Nanobody variants against L-rhamnose mutarotase

Target, L-rhamnose mutarotase from Shouchella clausii: MIRKATVMKVYKDKYDDYKQRHDKLWPEMAEMLKAHGVHHYSIFLLEETGQLFAYLLVEDEDSFSEVAKTEICQKWWAYMAPLMETNDDLSPVSHDLKEVFYLA

Starting nanobody (VHH): DVQLVESGGGLVQPGGSLRLSCAASGFTFSLYIMGWFRQAPGKEREFIGAIGRKGSVSYYEVSEKGRFTISRDNSKNTLYLQMNSLRPEDTAVYYCAAYGRKGEERSKDYWGQGTLVTVSS

This is the structural model for those sequences.
């Protein structure tokens, strides 16, 4: 599986809400991620900056690239948009991270 | 001073339609993502949908997608919610909200005071 990491940003006054919404992740969203080959999805918050570091394993890039096109993903983004830095299409502002070390 | 003022609420019969407006002042409207929310008596505030700075729209409920339409007119600093085929379950106070800009540390959410929609025979 392919290791992926990204960084996003949540507003400092929204940390608790961000966690609560993820604790109650919509079942359809979870099912969609699994169906697209997403595994071991973790999100870590750096409280000093509001940076959210996501780490996940994906089975293949082509299936993963379809996640953003699903209706449920777009609804989830709109739901989360008030809490975090967001593009005009309501997707999170996101930067891919380059892997510089891996120890199995 | 930042103001968001909702209007267009009222009493409507089941199956009817209403168009809500949210007039904005005191900030650069075109730079904000806007959203509609509602709160029925005794319930938590519910997200209806959001509209991006250039008009991209997403809705929370699939069943709401065909009945509710969000739009904005940046030249008039106004956000709209068109509600069709209204049901008694749509009775609530409806709020508009503006979200902060990119690069901000805090959301700086702005909220209107709400407009009451009552759907009843």
């Amino acid at each position: 599986m392919i290791r992926k990491a990204t960084v996003m940003k949540v507003y400092k006054d929204k940390y608790d809400d961000y966690k609560q919404r993820h604790d109650k992740l919509w079942p359809e969203m979870a099912e969609m991620l699994k169906a697209h080959g997403v595994h071991h999805y973790s999100i870590f918050l750096l409280e000093e900056t509001g940076q959210l570091f996501a780490y996940l394993l994906v089975e293949d890039e082509d299936s993963f690239s379809e996640v953003a096109k699903t209706e449920i993903c777009q609804k989830w983004w709109a739901y989360m948009a008030p809490l975090m830095e967001t593009n005009d299409d309501l997707s999170p502002v996101s930067h891919d991270l380059k892997e510089v070390f891996y120890l199995a | 001073d930042v103001q968001l003022v909702e209007s267009g609420g009222g009493l409507v019969q089941p199956g009817g339609s209403l168009r809500l407006s949210c007039a904005a002042s005191g900030f650069t409207f075109s730079l904000y993502i806007m959203g509609w929310f509602r709160q029925a008596p005794g319930k938590e505030r519910e997200f209806i949908g959001a509209i991006g700075r250039k008009g991209s729209v997403s809705y929370y409920e699939v069943s709401e997608k065909g009945r509710f339409t969000i739009s904005r007119d940046n030249s008039k600093n106004t956000l709209y919610l068109q509600m069709n085929s209204l049901r008694p379950e749509d009775t609530a106070v409806y709020y508009c909200a503006a979200y902060g800009r990119k690069g901000e540390e805090r959301s700086k959410d702005y909220w209107g005071q709400g407009t009451l929609v009552t759907v009843s025979s």

The site on the target includes a helical stretch from Gln74 to Pro82, the acidic loop that follows from Met84 to Val93, and a second loop from Tyr11 to Lys14. In the starting nanobody, CDR1, CDR2 and part of the framework lie against the helical stretch and acidic loop, while CDR3 reaches across to the second loop. Residues are numbered sequentially along each chain, not by an antibody scheme. Every structure here is computed, and every statement about binding rests on those models rather than on measurement.

Each variant mutates the working design, meaning the best nanobody so far.

1. Problem: Glu105 in CDR3 rests against target Lys12, making a salt bridge and a backbone-to-backbone hydrogen bond with it. What does p.Glu105Gln do? Solution: Computed binding stays about level, and the working design keeps Glu105. Gln105 retains the backbone bond and replaces the salt bridge with a hydrogen bond to Lys12, while several contacts shift elsewhere. The negative charge seems dispensable when a polar group of similar size takes its place.

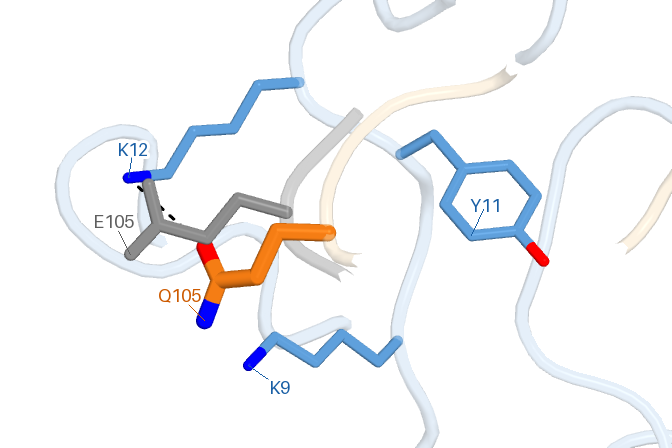
The p.Glu105Gln mutation beside target Lys9, Tyr11 and Lys12, with the old side chain in gray, the new one in orange and target residues in blue. In every panel, a dashed line is a polar contact in that particular model; the text goes by what most predictions agree on, which may be fewer bonds.

2. Problem: Lys102 in CDR3 hydrogen-bonds to target Asn87 and leans on Val93. How does p.Lys102Asn fare? Solution: The mutation is predicted to be tolerated, with no clear gain, and is not carried forward. Asn102 instead touches target Glu85 and hydrogen-bonds to the backbone of Thr86. One set of contacts with the acidic loop apparently substitutes for another.

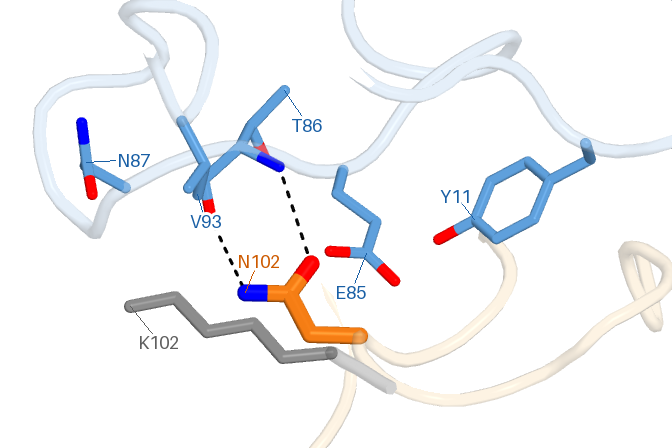
The p.Lys102Asn mutation with target Tyr11, Glu85, Thr86, Asn87 and Val93.

3. Problem: Ser107 in CDR3 sits against target Tyr11 and Lys14 and hydrogen-bonds to Asp13 through both backbone and side chain. What follows from p.Ser107Gly? Solution: It is predicted to impair binding, so Ser107 stays. The variant cannot be placed reliably on the target, leaving its contacts unknown. Glycine removes the hydroxyl and adds backbone flexibility, either of which could loosen this part of CDR3.

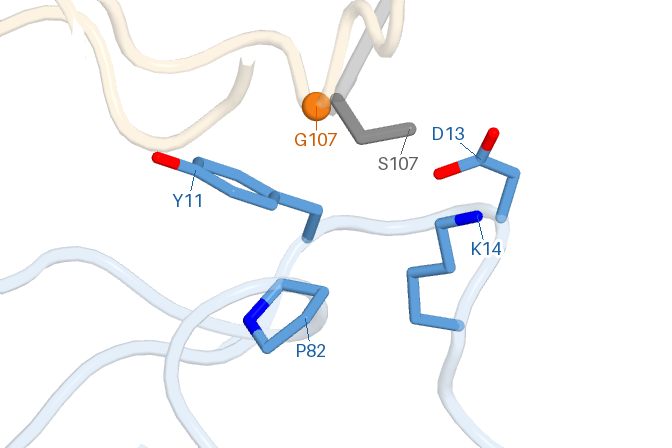
The p.Ser107Gly mutation with target Tyr11, Asp13, Lys14 and Pro82.

4. Problem: Gly103 in CDR3 hydrogen-bonds through its backbone to target Glu85. What is the effect of p.Gly103Lys? Solution: Predicted binding is essentially unchanged, and the working design keeps glycine. Lys103 makes the same backbone bond but no salt bridge with Glu85. The position appears to contribute through its main chain, and a nearby opposite charge does not guarantee a useful pair.

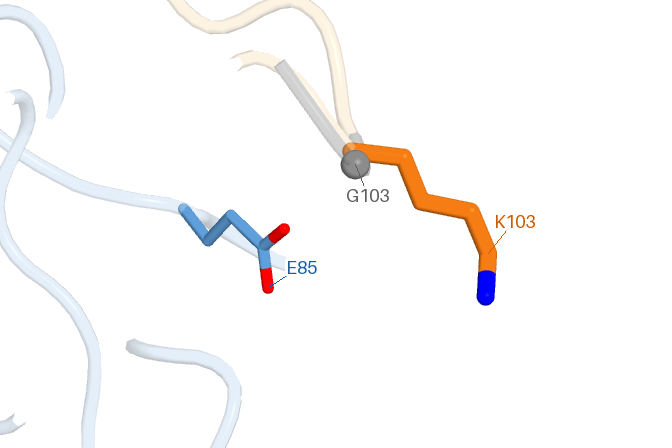
The p.Gly103Lys mutation with target Glu85.

5. Problem: Ile33 in CDR1 lies against target Leu90. How does p.Ile33Gln compare? Solution: This variant is expected to be a weaker binder and is set aside. Its modelled position is too uncertain to read contacts from. Isoleucine and leucine make a natural hydrophobic pair, and a polar amide probably suits that surface less well.

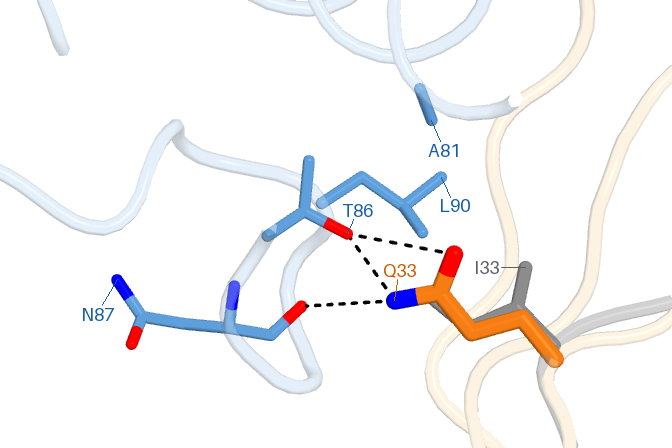
The p.Ile33Gln mutation with target Ala81, Thr86, Asn87 and Leu90.

6. Problem: Arg106 in CDR3 only grazes target Tyr11, Lys12 and Asp13. What happens with p.Arg106Trp? Solution: The mutation is predicted to boost binding greatly and enters the working design. Trp106 settles against target Lys12 and Asp13, and binder Ala50 gains contact with target Leu90. The broad indole ring likely covers the loop better than a flexible arginine does. Removing a positive charge near Lys12 may also help.

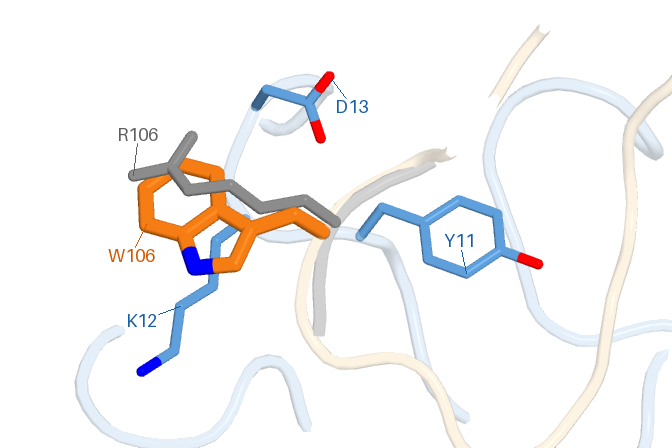
The p.Arg106Trp mutation with target Tyr11, Lys12 and Asp13.

7. Problem: Val57 in CDR2 makes only marginal contact with target Leu90. What does p.Val57Phe do to the working design, which now carries Trp106? Solution: Computed binding goes up, and Phe57 is carried forward. Its ring lies against target Asp89, while binder Tyr59 gains contact with target Gln74 and Ala78. Target Asp88 loses its contacts with binder Lys54, including a salt bridge, but gains a hydrogen bond to the backbone of binder Arg53. The larger side chain plausibly spans a gap left by valine, though the surrounding rearrangement may contribute.

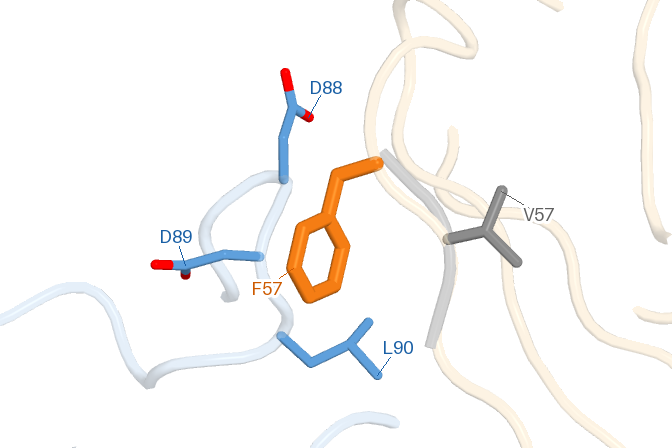
The p.Val57Phe mutation with target Asp88, Asp89 and Leu90, the old binder overlaid on the new pose.

8. Problem: In the current working design, Lys102 in CDR3 rests on target Val93. What comes of p.Lys102Met? Solution: It is predicted to diminish binding slightly, and lysine stays. Met102 also rests on Val93, so the contacts do not explain the difference. Since asparagine is tolerated in an earlier background, the position may mildly prefer a polar side chain beside the acidic loop.

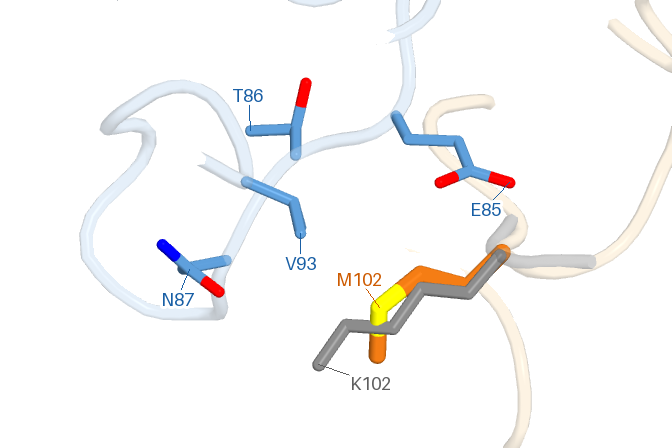
The p.Lys102Met mutation with target Glu85, Thr86, Asn87 and Val93.

9. Problem: Gly52 in CDR2 just brushes target Asp88. How does p.Gly52Arg fare? Solution: Computed binding goes down sharply, and the mutation is dropped. No dependable arrangement of the complex emerges. Although arginine could in principle pair with aspartate, there may be no room for it here, or CDR2 may need a backbone shape that glycine allows.

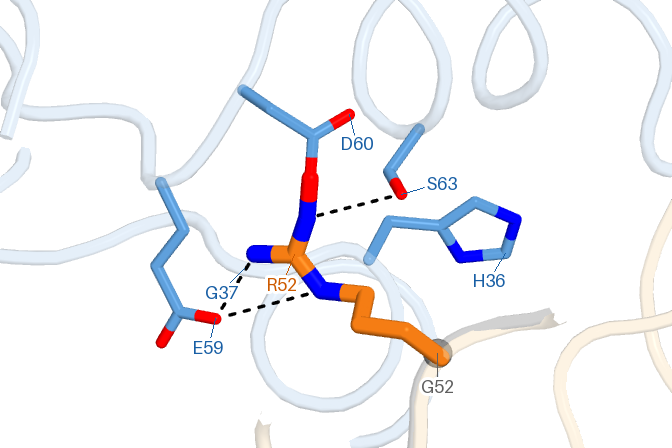
The p.Gly52Arg mutation with target His36, Gly37, Glu59, Asp60 and Ser63, the old binder overlaid on the new pose.

10. Problem: Gly100 in CDR3 lightly touches target Tyr11, Ala81, Met84, Glu85 and Thr86. What is the result of p.Gly100Thr? Solution: The variant is expected to be a much weaker binder, so Gly100 remains. Its placement on the target is uncertain. A glycine with target residues close on several sides probably occupies a tight space, where a branched side chain would push the surfaces apart.

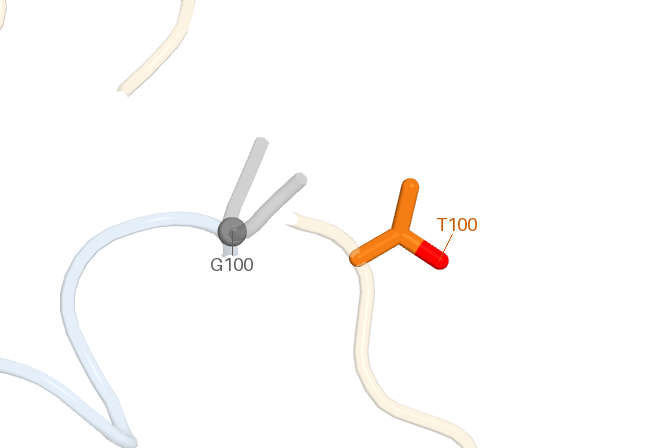
The p.Gly100Thr mutation, the old binder overlaid on the new pose, with no target residue near enough to be drawn.

11. Problem: Tyr99 in CDR3 covers target Ala81 and Pro82. What does p.Tyr99His change? Solution: The mutation is predicted to be highly damaging and is not kept. His99 scarcely reaches Pro82. Elsewhere, binder Ile33, Phe47 and Ala50 lose contact with target Thr86, Ala78 and Leu90, respectively, although new contacts form at target Asp88. The smaller, more polar ring likely fits this nonpolar patch poorly and lets the nanobody shift.

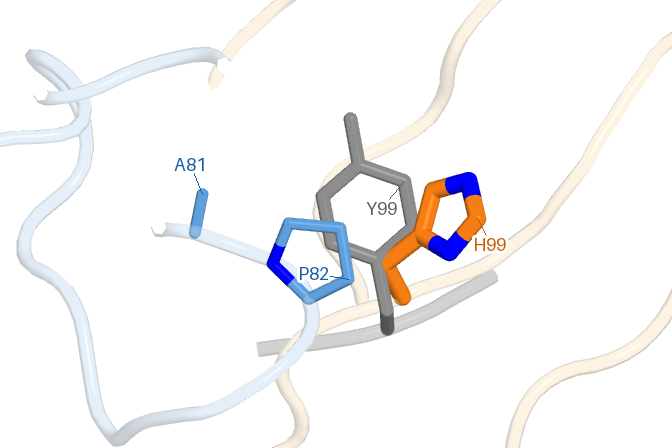
The p.Tyr99His mutation with target Ala81 and Pro82.

12. Problem: Gly52 in CDR2 has only its faint contact with target Asp88. What happens with an uncharged aromatic ring, in p.Gly52Tyr? Solution: This is predicted to impair binding severely, and glycine stays. The model offers no trustworthy contacts. Arginine and tyrosine differ in chemistry but fare alike, which points to bulk or backbone shape more than charge. Small replacements are untested.

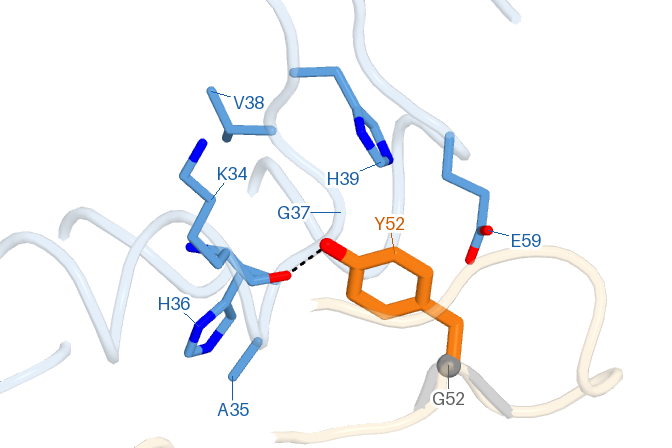
The p.Gly52Tyr mutation with target Lys34 through His39 and Glu59, the old binder overlaid on the new pose.

13. Problem: Asp109 in CDR3 forms a salt bridge with target Lys14. How does p.Asp109Glu compare? Solution: It is predicted to be slightly advantageous and joins the working design. Glu109 makes the same salt bridge, so the contacts alone do not account for the gain. The extra methylene may let the charges meet at a more comfortable angle.

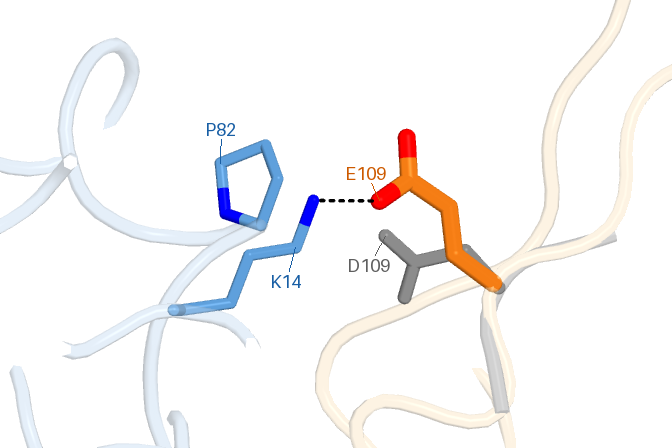
The p.Asp109Glu mutation with target Lys14 and Pro82.

14. Problem: Ser107 in CDR3 still touches target Tyr11 and Lys14 and hydrogen-bonds to Asp13. With Phe57, Trp106 and Glu109 in the binder, what does p.Ser107Gly do? Solution: Computed binding goes down, and serine is retained. Gly107 keeps the backbone bond to target Asp13 but loses the side-chain bond and the packing against Tyr11 and Lys14. A salt bridge between binder Glu61 and target Lys75 also disappears. A loss in both backgrounds suggests that serine itself helps hold this loop.

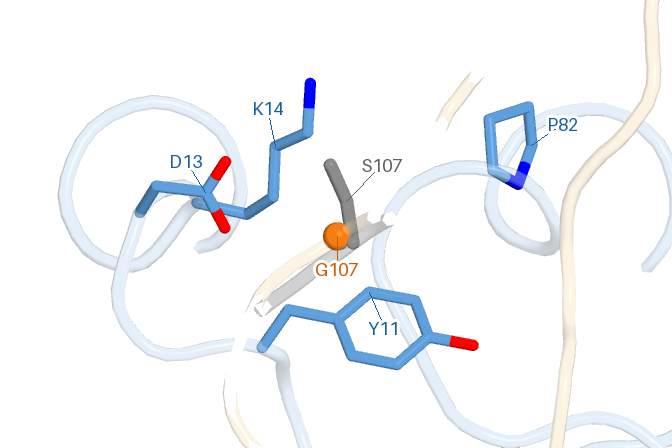
The p.Ser107Gly mutation in the updated working design, with target Tyr11, Asp13, Lys14 and Pro82.

The best design overall carries p.Val57Phe/p.Arg106Trp/p.Asp109Glu and is expected to be a much stronger binder than the starting nanobody.

Final sequence: DVQLVESGGGLVQPGGSLRLSCAASGFTFSLYIMGWFRQAPGKEREFIGAIGRKGSFSYYEVSEKGRFTISRDNSKNTLYLQMNSLRPEDTAVYYCAAYGRKGEEWSKEYWGQGTLVTVSS

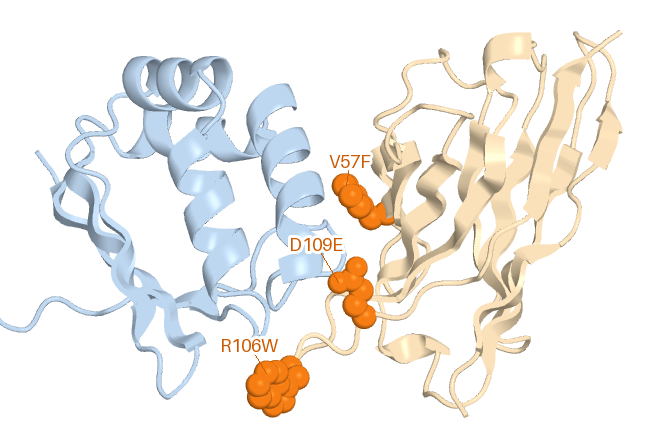
The whole final complex, with the target in pale blue, the binder in pale orange and side chains that differ from the start as orange spheres.

Against this target, the predictions favor large aromatic side chains at three binder positions: Trp106 against target Lys12 and Asp13, Phe57 against Asp89 and Leu90, and Tyr99 over Ala81 and Pro82. They also favor a hydrophobic Ile33 facing target Leu90. Polar contacts complete the hold on the second loop, with binder Ser107 hydrogen-bonding to target Asp13 and an acid at binder position 109, glutamate by a small margin, pairing with target Lys14.

Binder positions 103 and 105 look more forgiving, since their backbone bonds survive the mutations tried, and position 102 accepts lysine or asparagine, with methionine slightly behind. The predictions argue against glutamine at binder position 33, histidine at 99 and glycine at 107. They strongly favor keeping Gly52 and Gly100: light contact can mark space for a larger side chain, as it seems to at 57 and 106, but these glycines appear to leave little room for change.